The nanobody covered a largely hydrophobic surface of a bacterial Trm112 family protein, made up of a stretch of strand and the neighbouring loops and helices, with charged residues around the rim. All structures and binding effects described here were predicted by computation rather than measured.

Target sequence: MISDQLLEILRCPQDRSALHHADADQIQRINERIKSQELTNVGGERVKKQLDGGLIRESGDLLYPVIEQIAVMLPDEAIDLTSTN

Starting nanobody, numbered sequentially rather than by an antibody scheme: EVQLVESGGGLVQPGGSLTLSCAASGFTVSTSLMAWYRQAPGKKRELVAYILPGGRTGYMDSVKGRFTISRDNAKNSVYLQMNSLRAEDTAVYYCAKSDMGIILYDSEAIDYWGQGTLVTVSS

Structure prediction before any mutation:
């Protein structure tokens, strides 16, 4: 789990906005789409690995995956939350 | 003491291949966030590829399909297989270890670096 101290200083690498944890229900829904092979990241690759969590930027449209307690703060690997795919 | 020693750089023609190696000591590669970064002349040191403790890998877009990061836990080493090399791949390549639990395109989250190994792609 990403510490509260680290989360407080992290910023989105694109717009520098603050981040917050995705809630468990949202991660569960994302993981169901991953299991169904229905989710593609911003970089156009199918997401194959279940997420342990996610960090959402202030505007609410982009989620950065947390996997094995590591925050993957790479825009191309992020998940677009405004997408219906 | 954490040490990272890169090797395998050199001069290669476009379309060629190289394998970079990173021999690690002072810690266990298989339980660490490891990455390769590169620095072209006049540019920032930027992420090329990473490997998570669980084995998941990732790549910058410009190298996807051409580069493969891997590790050999018995030799405590990390590798970068570089195929279909292009002039734009010319850079000093660095093996990197992160303790912060964050991976970024920029090198801000990296705690330990090797000395670097030069790759020159030129006809």
């Amino acid at each position: 789990m990403i510490s509260d101290q680290l989360l407080e200083i992290l910023r989105c690498p694109q717009d520098r906005s603050a981040l917050h944890h995705a809630d468990a229900d949202q991660i569960q829904r994302i993981n169901e789409r991953i299991k169904s092979q229905e989710l593609t990241n911003v970089g156009g690759e199918r997401v194959k690995k279940q997420l342990d969590g996610g960090l959402i930027r202030e505007s609410g449209d982009l989620l950065y995956p947390v996997i094995e307690q590591i925050a993957v703060m790479l825009p191309d690997e992020a998940i677009d939350l405004t997408s219906t795919n | 003491e954490v040490q990272l020693v890169e090797s395998g750089g050199g001069l290669v023609q476009p379309g060629g291949s190289l394998t970079l190696s990173c021999a690690a000591s002072g810690f266990t590669v298989s339980t660490s966030l490891m990455a390769w970064y590169r620095q072209a002349p006049g540019k920032k040191r930027e992420l090329v590829a990473y490997i998570l403790p669980g084995g998941r890998t990732g790549y910058m877009d410009s190298v996807k399909g051409r580069f493969t990061i891997s590790r050999d836990n018995a030799k405590n080493s990390v590798y970068l297989q570089m195929n279909s090399l292009r002039a734009e791949d010319t850079a000093v390549y660095y093996c990197a270890k992160s303790d912060m639990g964050i991976i970024l395109y920029d090198s801000e989250a990296i705690d330990y670096w090797g000395q670097g190994t030069l790759v020159t792609v030129s006809s």

In the starting model, CDR3 residues G101 and I103 formed backbone hydrogen bonds with the target's A71–M73 segment, while the side chains from I102 to Y105 rested on target L10 and V72–D76. Binder L33 and L52 met target I70, and framework L47 met target L74. Binder Y50 and R56 made polar contacts with target E77.

## Mutant 1: G58L/Y105P

Predicted binding to the target after G58L/Y105P: improved. The new L58 reached target V72. P105 kept the tyrosine's contact with target L74 but gave up P75 and the hydrogen bond to D76. Binder I103 gained target I70, while binder Y50 lost target L74 and E77. Proline may have stiffened CDR3, but this mutant could not separate the replacements. It became the incumbent.

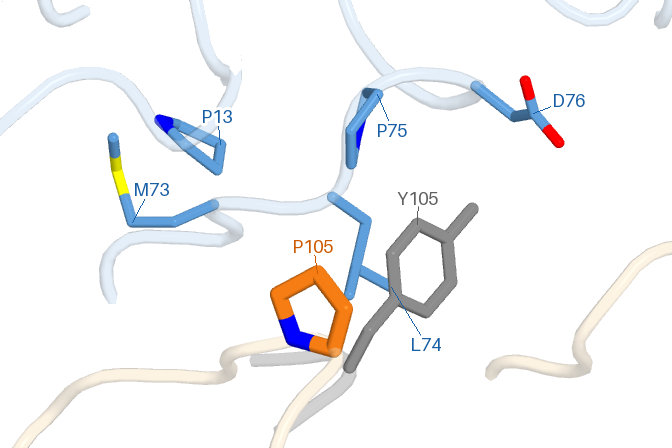
Y105P is shown near target P13, M73, L74, P75 and D76, with the old side chain gray, the new one orange and target residues blue. The close-ups each come from a single predicted structure, whose polar contacts are dashed; the text follows the consensus of the predictions, so the two can differ.

## Mutant 2: G101V/P105K

Next came G101V/P105K, which severely hurt predicted binding. In the incumbent, G101 bonded to the backbone of target A71 and P105 lay against target L74. The mutant could not be placed reliably. A branched valine may have crowded the backbone pairing, or lysine may have brought charge onto a nonpolar patch. Neither was kept.

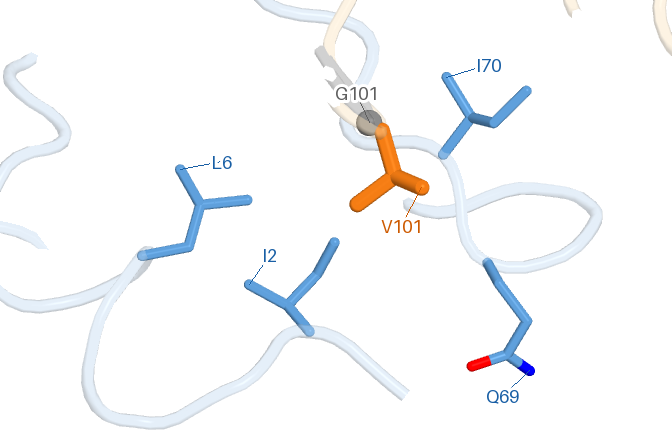
G101V is shown with target I2, L6, Q69 and I70.

## Mutant 3: I102W

For the I102W mutant, modelled binding deteriorated sharply. Isoleucine had nestled against target L6 and L10, whereas tryptophan yielded no dependable complex. Its large, rigid ring was probably a poor match for a site that suited a compact aliphatic group. The incumbent stood.

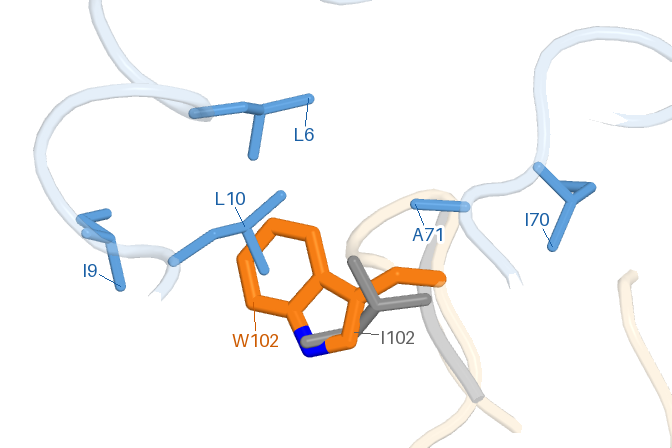
I102W is shown among target L6, I9, L10, I70 and A71.

## Mutant 4: M100K/S107A

The M100K/S107A mutant was predicted to bind more avidly than the incumbent. Binder K100 only grazed target L6, as methionine had, and neither serine nor alanine at 107 held a lasting contact with the target. The contacts did not explain the gain. Both CDR3 replacements were carried forward.

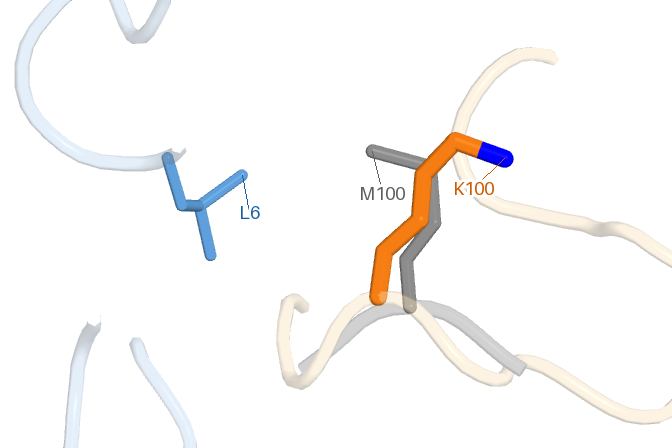
M100K is shown beside target L6.

## Mutant 5: L52N/R56M

The L52N/R56M mutant was compared with the incumbent, and its computed binding was judged far worse. In CDR2, L52 had lain against target E68 and I70, and R56 against target K49 and I67. No trustworthy arrangement emerged for the mutant. Losing leucine's nonpolar surface, or arginine's charge near acidic target residues, could have been responsible. The pair was dropped.

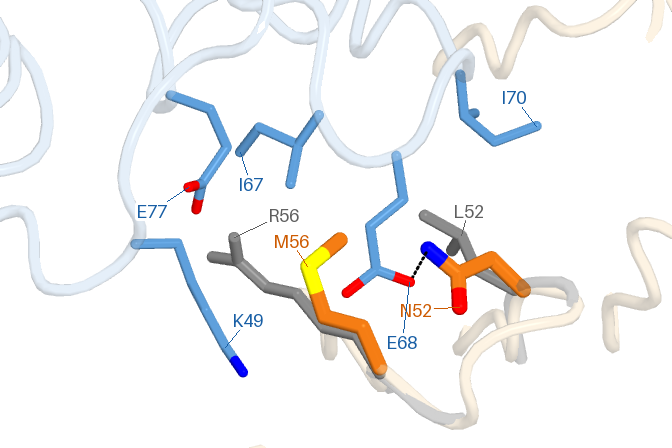
L52N/R56M is shown with target K49, I67, E68, I70 and E77.

## Mutant 6: R56Q/K100H

Predicted binding after R56Q/K100H: greatly reduced. Binder R56 had stretched along target K49 and I67, while K100 only brushed target L6; the mutant's placement was too uncertain to read. This second setback on removing R56 suggested that its length or charge mattered, although it was never replaced alone. The incumbent was retained.

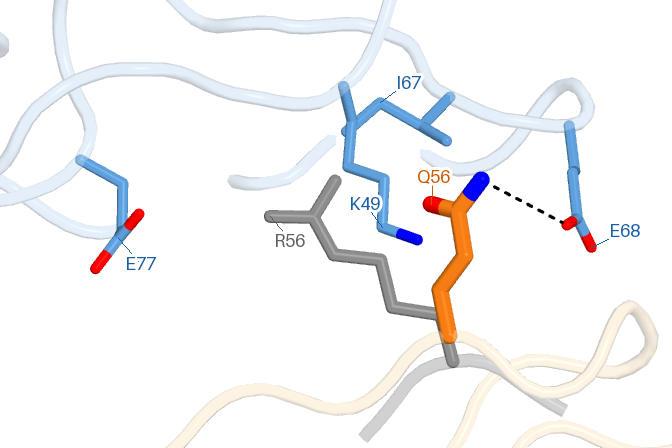
R56Q is shown with target K49, I67, E68 and E77.

## Mutant 7: G55R

The next replacement, G55R, hurt predicted binding. This CDR2 glycine had skimmed target E68, and arginine found no stable partner. Binder R56 gained a salt bridge to target E77, binder L58 reached target L74 and E77, and binder D61 no longer sat near the like-charged target E45. However, binder L52 lost target E68 and R56 lost target K49. A side chain at 55 may have distorted the turn, and it was not kept.

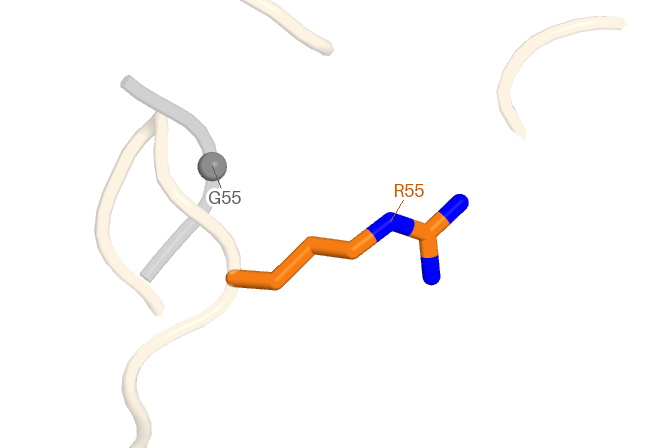
G55R is shown with no target residue close enough to draw.

## Mutant 8: G55I

For the G55I mutant, computed binding deteriorated. Isoleucine also failed to engage the target, and binder L52 again lost target E68. Since a charged and a hydrophobic side chain both fared worse, the turn probably depended on backbone angles that glycine adopts most easily. G55 stayed.

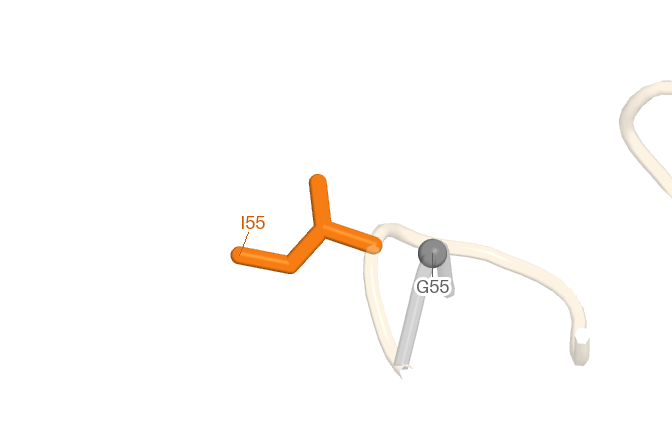
G55I is shown with the old binder laid onto the new pose and no target residue within drawing range.

## Mutant 9: L58G

The L58G mutant was expected to bind more avidly than the incumbent. Restoring glycine removed leucine's contact with target V72, leaving a glancing approach to target E77. Binder Y50 now reached target V72 and L74 and recovered its hydrogen bond to E77. Binder I103 lost target I70 and V72, and binder D61 was no longer near target E45.

Leucine had apparently obstructed the neighbouring tyrosine, which also pointed to Y105P as the useful part of mutant 1. The new incumbent carried M100K/Y105P/S107A.

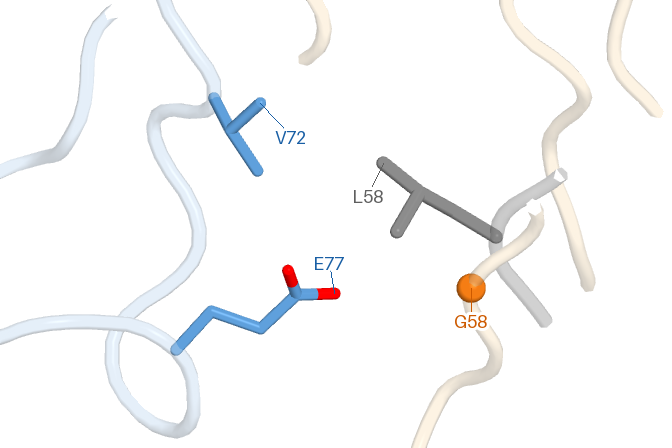
L58G is shown with target V72 and E77.

## Mutant 10: L33Y/P105G

The L33Y/P105G mutant was weighed against the incumbent, and its predicted binding was judged far worse. L33 in CDR1 had touched target I70, and P105 had sat against target P13 and L74. The mutant had no reliable binding geometry. Tyrosine may have been too bulky, or glycine may have loosened CDR3 while removing the proline ring's contacts. Both were discarded.

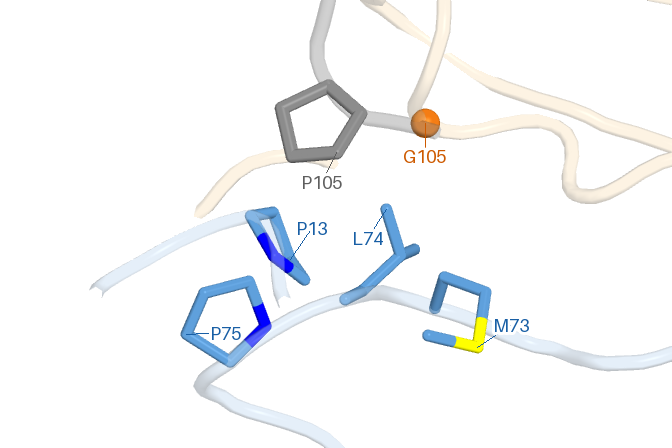
P105G is shown with target P13, M73, L74 and P75, the mutant laid onto the earlier design's pose.

## Mutant 11: Y50N/I102M

Modelled binding after Y50N/I102M: greatly reduced. Binder Y50 had covered target V72 and L74 and hydrogen-bonded to E77, while binder I102 met target L6, L10 and M73. The new contacts could not be established. Asparagine probably lacked the ring's reach, and methionine was more flexible than isoleucine, but either could have caused the loss. The incumbent remained.

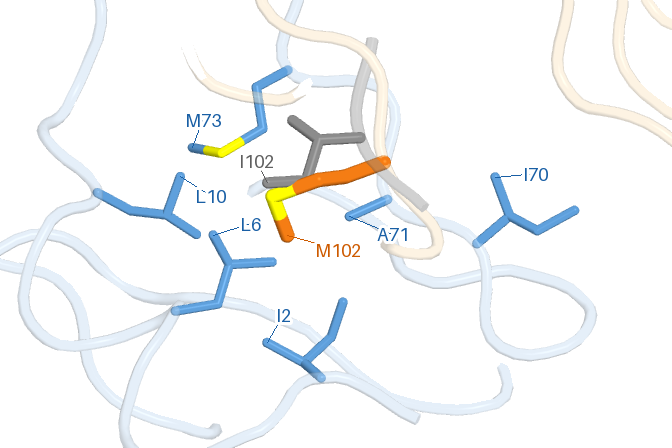
I102M is shown among target I2, L6, L10, I70, A71 and M73.

## Mutant 12: I102W

I102W came up again, now on the updated incumbent, and it badly hurt predicted binding. This time the contacts could be read: tryptophan kept target L6 and L10 but traded M73 for A71, and the adjacent binder I103 lost target L74. The ring seemed to fit only at its neighbour's expense, so isoleucine stayed.

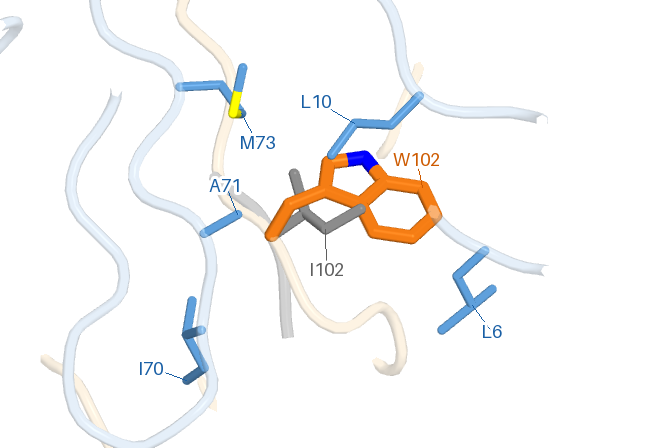
I102W is shown with target L6, L10, I70, A71 and M73.

## Mutant 13: I103L/P105Y

For the I103L/P105Y mutant, predicted binding deteriorated steeply. L103 preserved the backbone bonds to target A71 and M73, kept L74 and added V72. Y105 kept target L74 and exchanged P13 for P75 and a hydrogen-bonded D76. Elsewhere, binder Y50 lost target V72 and binder L52 lost target E68. Isoleucine's branching or proline's rigidity may have mattered more than the added contacts. Neither replacement was adopted.

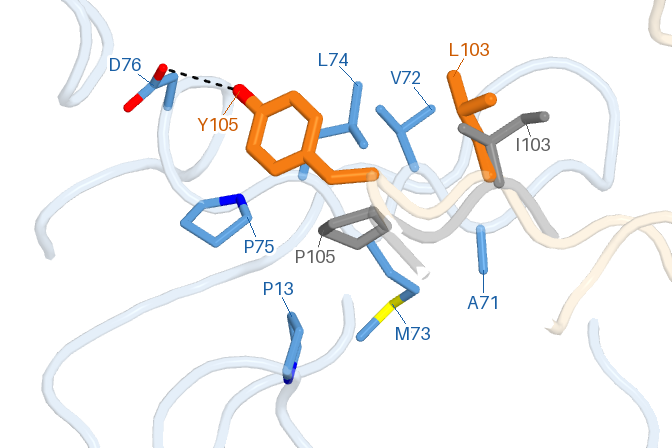
I103L/P105Y is shown with target P13 and A71 through D76.

## Mutant 14: I103M

The I103M mutant was predicted to bind much less avidly than the incumbent. Methionine retained the backbone bonds to target A71 and M73 and the contact with L74. Binder Y50 lost target V72, which hardly explained so large a drop. Isoleucine branches at its β carbon and favors an extended backbone, so it may have supported the strand pairing better. I103 was retained.

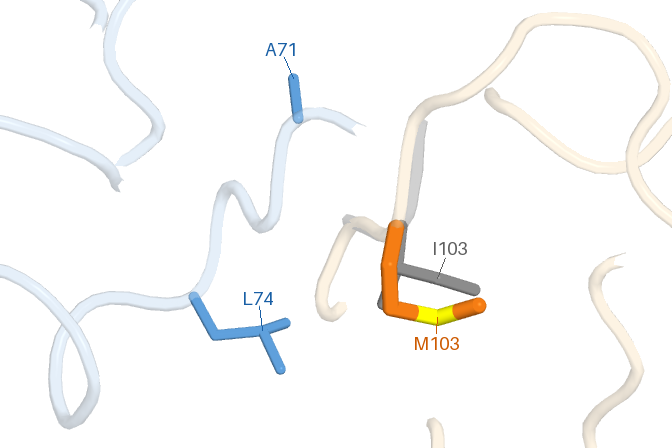
I103M is shown with target A71 and L74.

## Mutant 15: I103F/E108D

The I103F/E108D mutant was set against the incumbent, and its computed binding was judged far worse. Binder I103 had paired with target A71 and M73 and leaned on L74, whereas binder E108 had only skirted target R16. No credible complex was obtained. Phenylalanine was the likelier cause given the other results at 103, though the shorter aspartate could have contributed. The incumbent held.

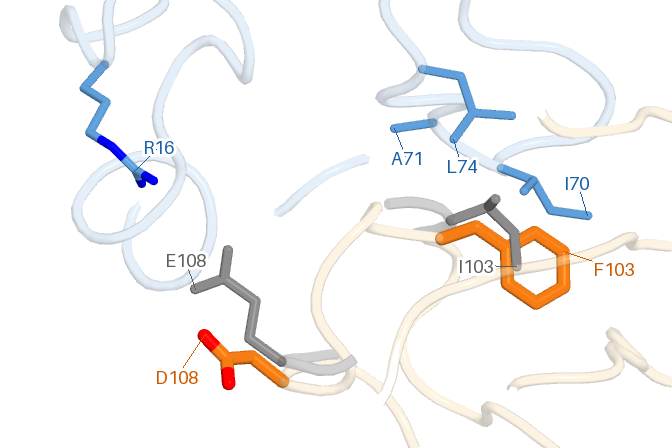
I103F/E108D is shown with target R16, I70, A71 and L74.

## Mutant 16: A109G

Predicted binding after A109G: improved. Neither residue at this CDR3 position made a persistent target contact, but binder I103 shifted from target L74 to V72. The benefit was presumably indirect, with glycine perhaps letting the loop settle more comfortably. The replacement was kept.

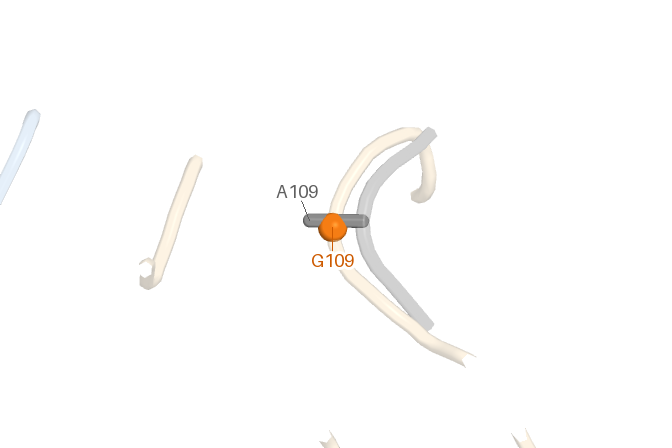
A109G is shown with no target residue near enough to draw.

## The resulting design

The best design overall carried M100K/Y105P/S107A/A109G. It was predicted to bind far better than the starting nanobody, with moderate confidence in the modelled interface.

Final sequence: EVQLVESGGGLVQPGGSLTLSCAASGFTVSTSLMAWYRQAPGKKRELVAYILPGGRTGYMDSVKGRFTISRDNAKNSVYLQMNSLRAEDTAVYYCAKSDKGIILPDAEGIDYWGQGTLVTVSS

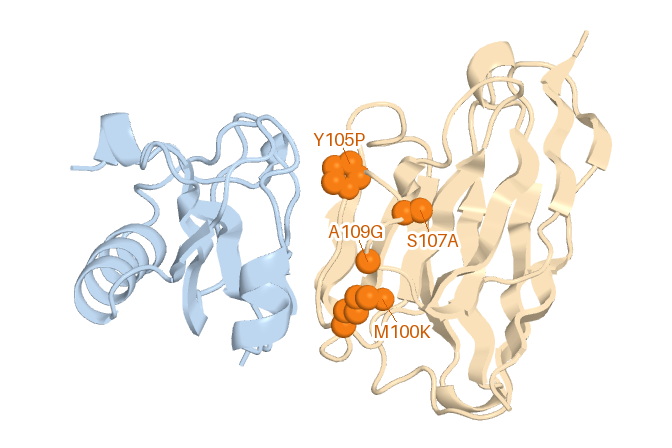
The whole final complex is shown with the target pale blue, the binder pale orange and side chains that differ from the start as orange spheres.

## What the target wanted

The predictions favored a CDR3 that paired its backbone with target A71 and M73 through G101 and I103. Isoleucine was preferred at binder 102, against target L6 and L10, and at 103, beside target V72 and L74. Tryptophan at 102 and methionine at 103 were each very costly alone. Proline at 105, against target P13 and L74, appeared useful, although that position only changed alongside others.

In CDR2, the models favored an aromatic hydrogen-bond donor, Y50, facing target L74 and E77, with G58 leaving it room and G55 in the turn. Paired replacements suggested keeping the aliphatic L33 and L52 on target I70 and the long, positive R56 near target E77. Salt bridges from binder K64 to target E45 and binder E108 to target R16 completed the rim, though their worth was never isolated.

Overall, the predictions favored preserving the compact hydrophobic core, avoiding bulky side chains at the interface glycines, and tuning CDR3 at peripheral positions such as 100, 107 and 109.